# Mutating a nanobody against Pseudomonas CheY

The target is the chemotaxis protein CheY from Pseudomonas.

Target sequence: MSNIALRIVIADRQQDQRSKIENMLNRLGYSRVAHLSSFQALQAATRAQGTPFDLLIVNTVLVPSRQFNLLKFCHDNPRIRHALIYEGQRADCSRVSVPVNARIQLCLSPAPDLDSIKRCLHSVDPLFAH

Starting nanobody, numbered sequentially along the chain: QVQLQESGGGLVQPGGSLRLSCAASGSISDFLLMGWYRQVPGKERELVATILSNGKSGFADSARGRFTISRGNAKNTVYLQMNNLKPEDTAVYYCWSRDLLLSGTNTWGQGTQVTVSS

In silico complex, binder last:
Amino acid sequence: MSNIALRIVIADRQQDQRSKIENMLNRLGYSRVAHLSSFQALQAATRAQGTPFDLLIVNTVLVPSRQFNLLKFCHDNPRIRHALIYEGQRADCSRVSVPVNARIQLCLSPAPDLDSIKRCLHSVDPLFAH
Amino acid sequence: QVQLQESGGGLVQPGGSLRLSCAASGSISDFLLMGWYRQVPGKERELVATILSNGKSGFADSARGRFTISRGNAKNTVYLQMNNLKPEDTAVYYCWSRDLLLSGTNTWGQGTQVTVSS
């Protein structure tokens, strides 16, 4: 049984990628999913008043400057309760996931897979049973 | 700034073992991720294994079960124990580090050749 009230945000420039991630979430019972396609939109959404994000799924290529540390941004931002960050780098056959802390996972691959999303959901949603 | 010093490459027969080491020095944080990539000529570097400063590790599927990554007594030294080596494991192995929270920057070693052949 899944908490359908969770606020999940997908931030990636590529619509195809956001759709694939949303489809995985929908199959797991999560339909409250928003899309962001730019870093400026992500910054604005995390400064807005209101309820924090329960889970942000974000591609590091969203940030235009390589000097900007997206992982630190998520770590320090109280509006982001949990984050799954994927690198958007070269394709990698390994799906190495690094649990940076209780809130943040770093996926060292160009896209999250179903297993990495499930691991995040076990941390985010106490009702998640998959 | 982190500096990496690698050692341990060489020639080994199929089925053999080899231990690579990498020592990190400089400004080491509690959030330093270290690991190993490998590269076959003409191909992109691929991740082999990672280890966080707290000892948690991850492996690529190709390395799982045959390779072990660990930290040494000095805690800023990382070892890759490679067992049951196959000709497909022949590559240049690069020590790699990333400071996850402070700088977010990657550092690469110069690489060490591992050759598996009879």

All structures and binding changes described here come from computation, and none has been observed experimentally.

## 1. Leu33His + Phe59Leu

This mutant is expected to be a much weaker binder than the starting design. Binder Leu33, in CDR1, rests against the target's strand residue Val98, while Phe59 in CDR2 only grazes target Val96. The mutant cannot be placed reliably on CheY. A polar imidazole probably suits the valine surface poorly, but the two mutations cannot be judged separately.

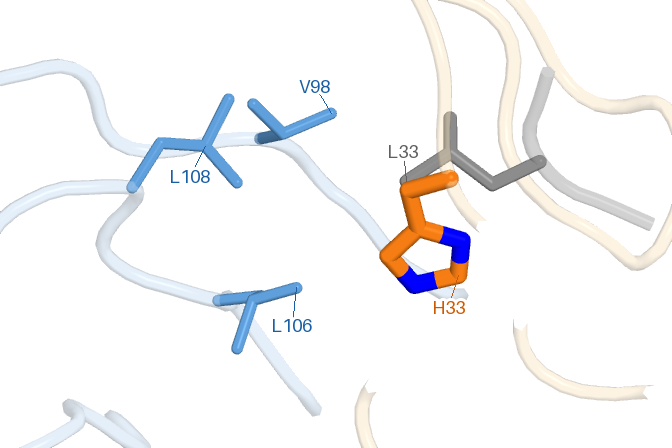
Leu33His near target Val98, Leu106 and Leu108, with the old side chain in gray, the new one in orange and target residues in blue. Each close-up shows one of several predicted models, with close polar atoms joined by dashes; the description keeps to bonds found in a majority of the models.

## 2. Leu102Asp + Ser103Phe

The pair is predicted to destabilize the complex. Both CDR3 residues originally just brush the target's loop residue Asn69, and the mutant's binding mode is uncertain. Either the new charge or the added bulk might disturb CDR3, so the starting design remains the incumbent.

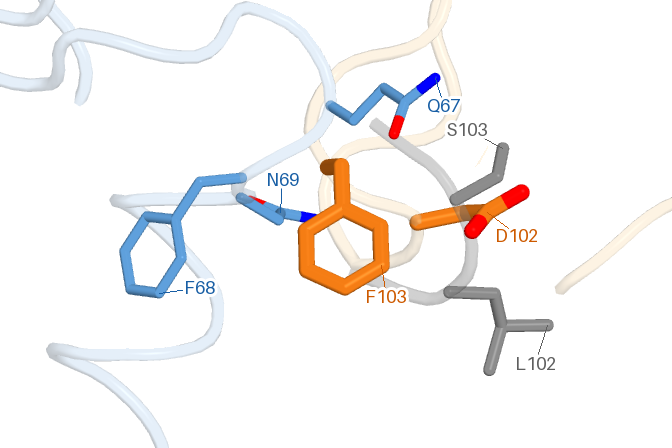
Leu102Asp + Ser103Phe laid onto the earlier design's pose, beside target Gln67, Phe68 and Asn69.

## 3. Leu101Asn

Asparagine at this CDR3 position is expected to give a weaker binder. The nanobody's Leu101 has a backbone hydrogen bond with target Asn69, whereas the mutant finds no convincing placement. Asparagine could in principle keep a bond through its own main chain, which suggests that leucine's shape or hydrophobicity also matters.

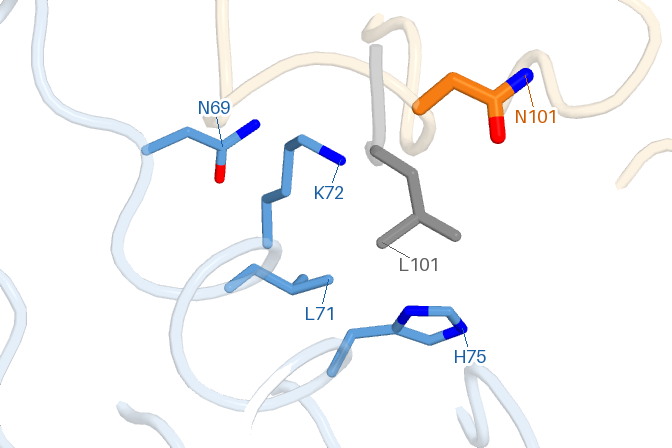
Leu101Asn overlaid on the earlier pose, with target Asn69, Leu71, Lys72 and His75.

## 4. Leu32Met

This CDR1 mutation is predicted to stabilize the complex, and the mutant becomes the incumbent. Neither leucine nor methionine touches CheY consistently, so the contacts do not explain the gain. The unbranched, flexible side chain may help the loop settle, though that is conjecture.

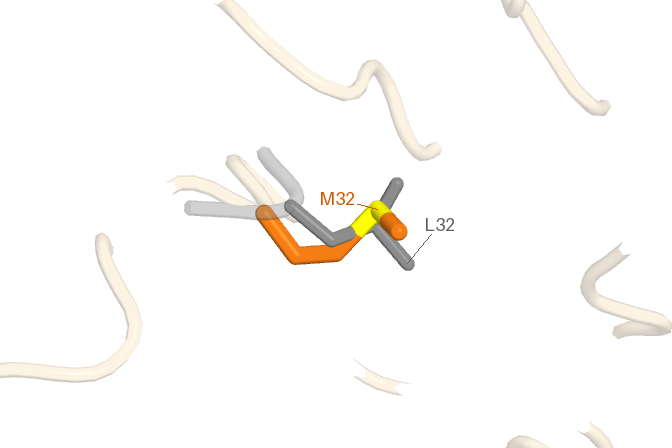
Leu32Met, with no target residue close enough to be drawn.

## 5. Leu52Arg

A much weaker binder is expected here, and the Leu32Met incumbent stays. Binder Leu52, in CDR2, lies against the target's strand residue Val100. With arginine, the complex has no well-defined arrangement. A long, charged side chain is plausibly a poor match for a compact nonpolar contact, where it would lose hydration for little return.

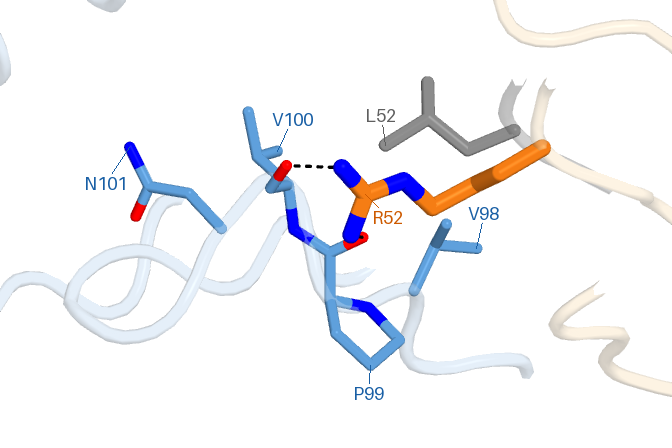
Leu52Arg beside target Val98, Pro99, Val100 and Asn101.

## 6. Leu101Tyr

Tyrosine is predicted to destabilize the complex. In the incumbent, binder Leu101 leans on Lys72 of a target helix. The tyrosine reaches further, lying against target Leu71, Lys72 and His75, with a hydrogen bond to His75 and a backbone one to Asn69. These richer contacts do not account for the loss. Taken with the asparagine result, it suggests that the site prefers a moderately sized aliphatic residue.

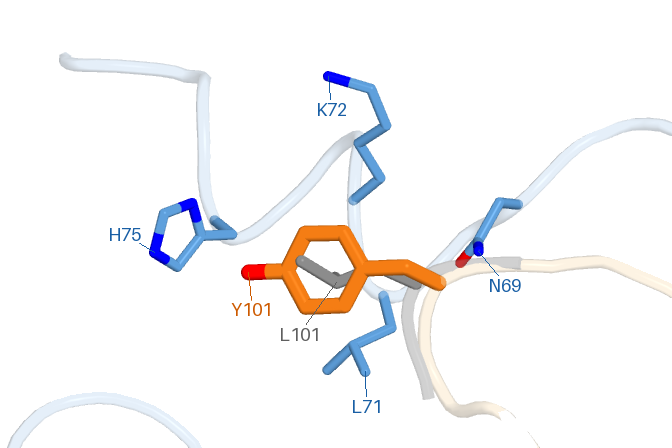
Leu101Tyr among target Asn69, Leu71, Lys72 and His75.

## 7. Phe59Tyr

The predicted stability of the complex is essentially unchanged, and the incumbent keeps its phenylalanine. That CDR2 ring skims target Arg95 and Val96, and tyrosine skims only Val96. The position seems peripheral enough for an extra hydroxyl to make little difference.

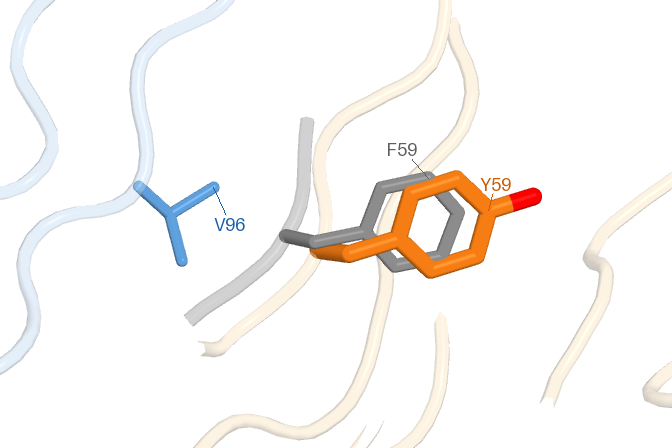
Phe59Tyr next to target Val96.

## 8. Leu101Arg

This mutant is expected to be a far weaker binder. The leucine that rests on target Lys72 is gone, and no dependable docking emerges. Placing a positive charge beside that lysine may well be repulsive. Asparagine, tyrosine and arginine are all more polar than leucine, consistent with a preference for hydrocarbon at binder position 101.

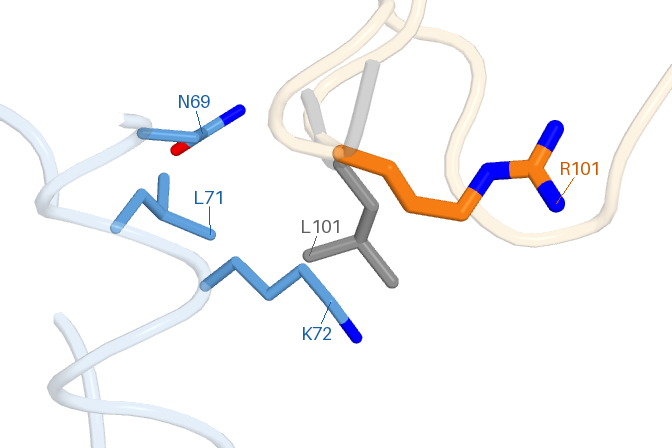
Leu101Arg superimposed on the earlier pose, near target Asn69, Leu71 and Lys72.

## 9. Leu102Val + Asn106Glu

Together these CDR3 mutations are predicted to stabilize the complex, and both join Met32 in the new incumbent. Binder Val102 brushes target Asn69 just as the leucine did, and binder position 106 makes no lasting contact with CheY before or after. The interface therefore offers no explanation. An effect on loop conformation or overall charge is possible, but neither mutation can claim the credit alone.

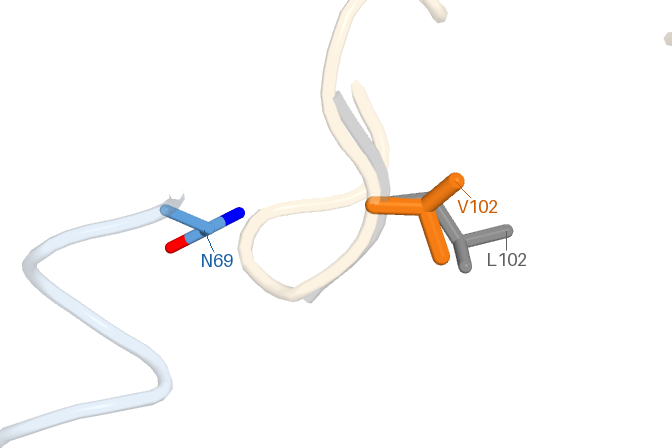
Leu102Val beside target Asn69.

## 10. Phe31Tyr

The mutant is expected to be a stronger binder and takes over as the incumbent. In CDR1, Phe31 sits against the target's helical His75 and strand residue Val100. Tyrosine preserves that packing and adds a hydrogen bond to His75. Elsewhere, binder Ser103 loses its hydrogen bond to the backbone of target Arg66. The likely advantage is that the ring still fits while its new hydroxyl has a polar partner within reach.

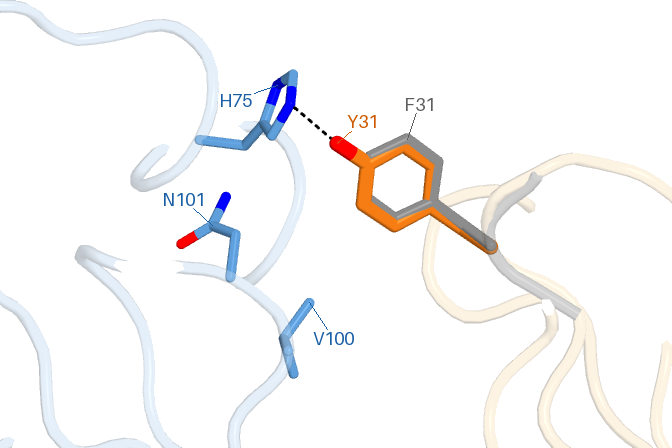
Phe31Tyr with target His75, Val100 and Asn101.

## 11. Thr50Leu

Leucine here is predicted to destabilize the complex severely. The CDR2 threonine makes only light contact with target Val96, Val98 and Leu108. Leucine presses on Val98 and Leu108, while binder Leu47 gains contact with target Ser94 and binder Leu52 with target Val98. On chemistry alone this looks attractive, and the contacts give no clear cause for the loss. Perhaps the larger side chain forces the two surfaces to sit differently. Thr50 is retained.

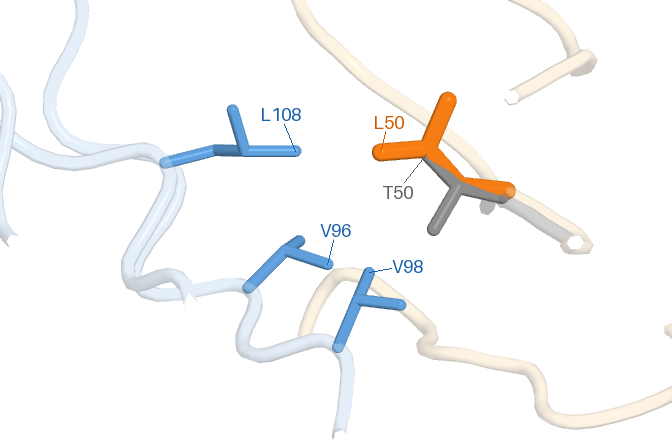
Thr50Leu facing target Val96, Val98 and Leu108.

## 12. Ser103His

A weaker binder is expected from this CDR3 mutation. The serine lightly touches the target loop from Arg66 to Asn69. Histidine lies against Arg66 and hydrogen-bonds to its backbone, so position 103 regains a bond it lost with Phe31Tyr, yet to no net benefit. The earlier mutant containing Ser103Phe also fell behind, hinting that a ring is awkward here, although that mutant carried a second change.

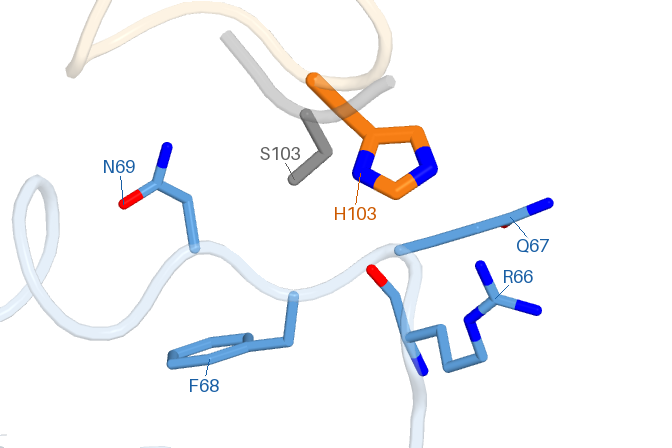
Ser103His along target Arg66, Gln67, Phe68 and Asn69.

## 13. Leu52Trp

This mutation is predicted to destabilize the complex. Where the binder's leucine meets target Val100, tryptophan spreads across Val98 and Val100 and hydrogen-bonds to the backbone of Pro99 and Val100. Binder Leu47 also picks up target Ser94. The added interactions do not explain the outcome, but arginine and tryptophan both trailing leucine suggests that this spot favors a compact nonpolar side chain.

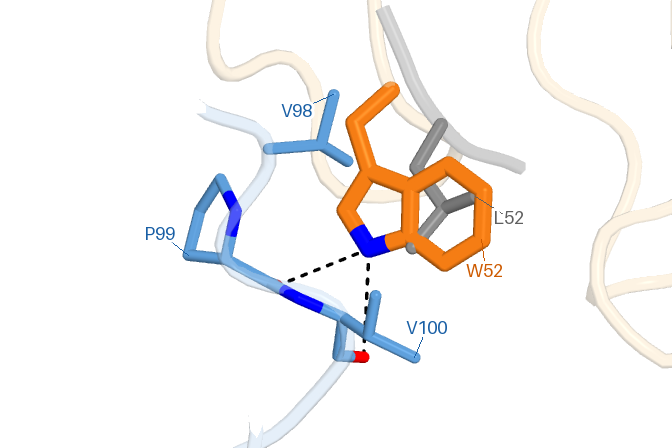
Leu52Trp over target Val98, Pro99 and Val100.

## 14. Tyr31Arg + Ser57Ala

The double mutant is expected to be a much weaker binder. Binder Arg31 gives up the tyrosine's hold on target His75 and Val100 and merely grazes Asn69. In CDR2, Ala57 stays in light contact with the target strand around Ser97 to Pro99, much as serine did.

The rest of the interface shifts too. Binder Leu33 moves from target Val98 to Leu108, binder Leu52 picks up Val98, and binder Arg64 comes near the like-charged target Arg119. In CDR3, Leu100 loses its backbone hydrogen bond to target Asn69, and Leu101 leaves target Lys72. Removing the aromatic anchor is the likelier cause, though Ser57Ala may contribute.

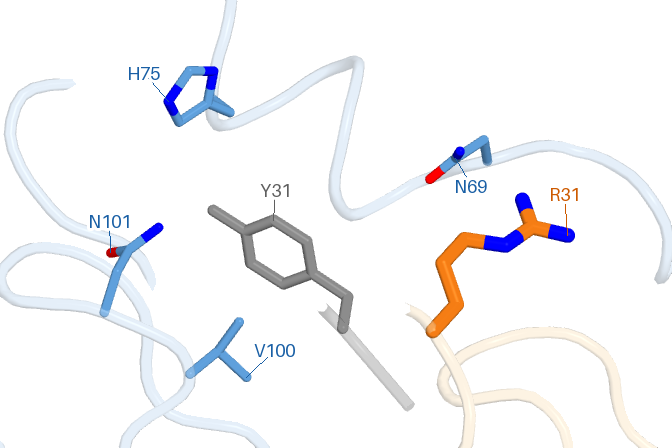
Tyr31Arg with target Asn69, His75, Val100 and Asn101.

## 15. Tyr31Glu + Val102Ile

These mutations are predicted to destabilize the complex greatly. Binder Glu31 makes no persistent contact in place of the tyrosine's interactions with target His75 and Val100, and binder Ile102 brushes target Arg66 instead of Asn69. The binder's Leu100 lets go of target Asn69 and Leu106, and its Leu101 of target Lys72.

New contacts form between binder Leu33 and target Leu108, and between binder Leu52 and target Val98, along with a hydrogen bond from binder Tyr37 to target Asp92. Val102Ile cannot be ruled out as a cause. Still, similar rearrangements with either charge at position 31 suggest that the ring helps keep the nanobody seated.

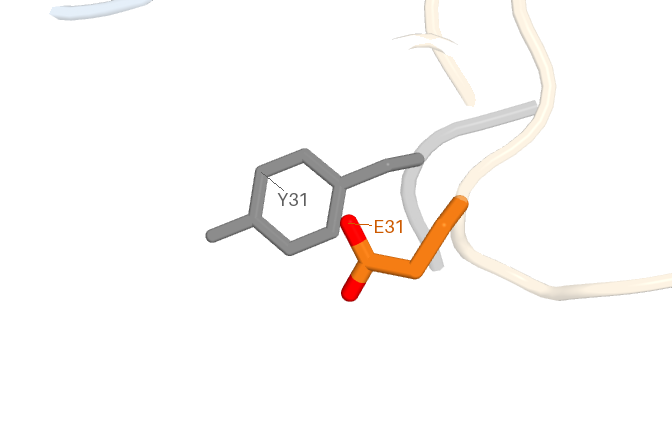
Tyr31Glu with the old binder laid onto the new pose and no target residue close enough to be drawn.

## What CheY wants from a binder

The best design is the incumbent from mutant 10, carrying Phe31Tyr + Leu32Met + Leu102Val + Asn106Glu. It is expected to be a much stronger binder than the starting nanobody, and its interface is modelled with confidence.

Final sequence: QVQLQESGGGLVQPGGSLRLSCAASGSISDYMLMGWYRQVPGKERELVATILSNGKSGFADSARGRFTISRGNAKNTVYLQMNNLKPEDTAVYYCWSRDLLVSGTETWGQGTQVTVSS

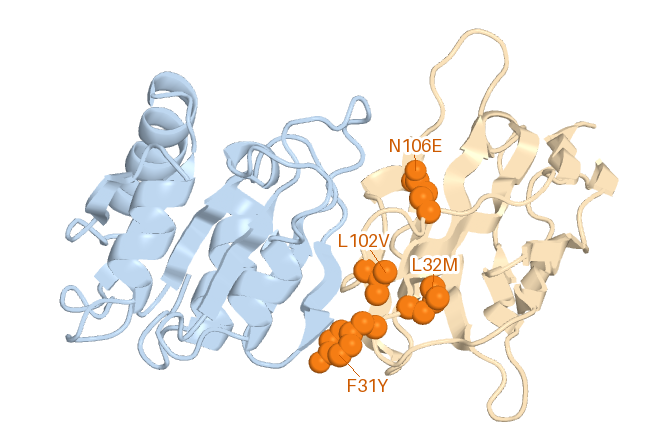
The whole final complex, with the target pale blue, the binder pale orange and side chains that differ from the start shown as orange spheres.

The predictions favor an aromatic residue at binder position 31, preferably tyrosine, which spans target His75 and Val100 and hydrogen-bonds to the histidine. Around it they favor leucines on a largely nonpolar surface. In CDR1 and CDR2, Leu33 covers target Val98 and Leu52 covers target Val100. In CDR3, Leu100 meets target Leu71, Val100 and Leu106, while Leu101 meets target Leu71, Lys72 and His75, and both make backbone hydrogen bonds to target Asn69. Of these leucines, only 52 and 101 were varied singly, and each beat its replacements.

Other modelled contacts were never tested by mutation. Framework Leu47 lies against target Val96 and Leu108 and has a backbone hydrogen bond with Ser94, and binder Lys56 rests on target Pro99. Binder Asp61 and Arg98 form salt bridges with target Arg95 and Glu87, respectively. Target Arg90 hydrogen-bonds to binder Tyr37, though it also sits near the like-charged binder Arg98.

The predictions also favor keeping Thr50 and Ser103 small, and retaining Met32 and the Val102 and Glu106 pair, whose benefits have no evident source at the interface. They argue against charge at binder positions 52 and 101, and probably 31, and against enlarging side chains simply to reach more of CheY, since mutants at 50, 52, 101 and 103 gained contacts yet lost predicted stability.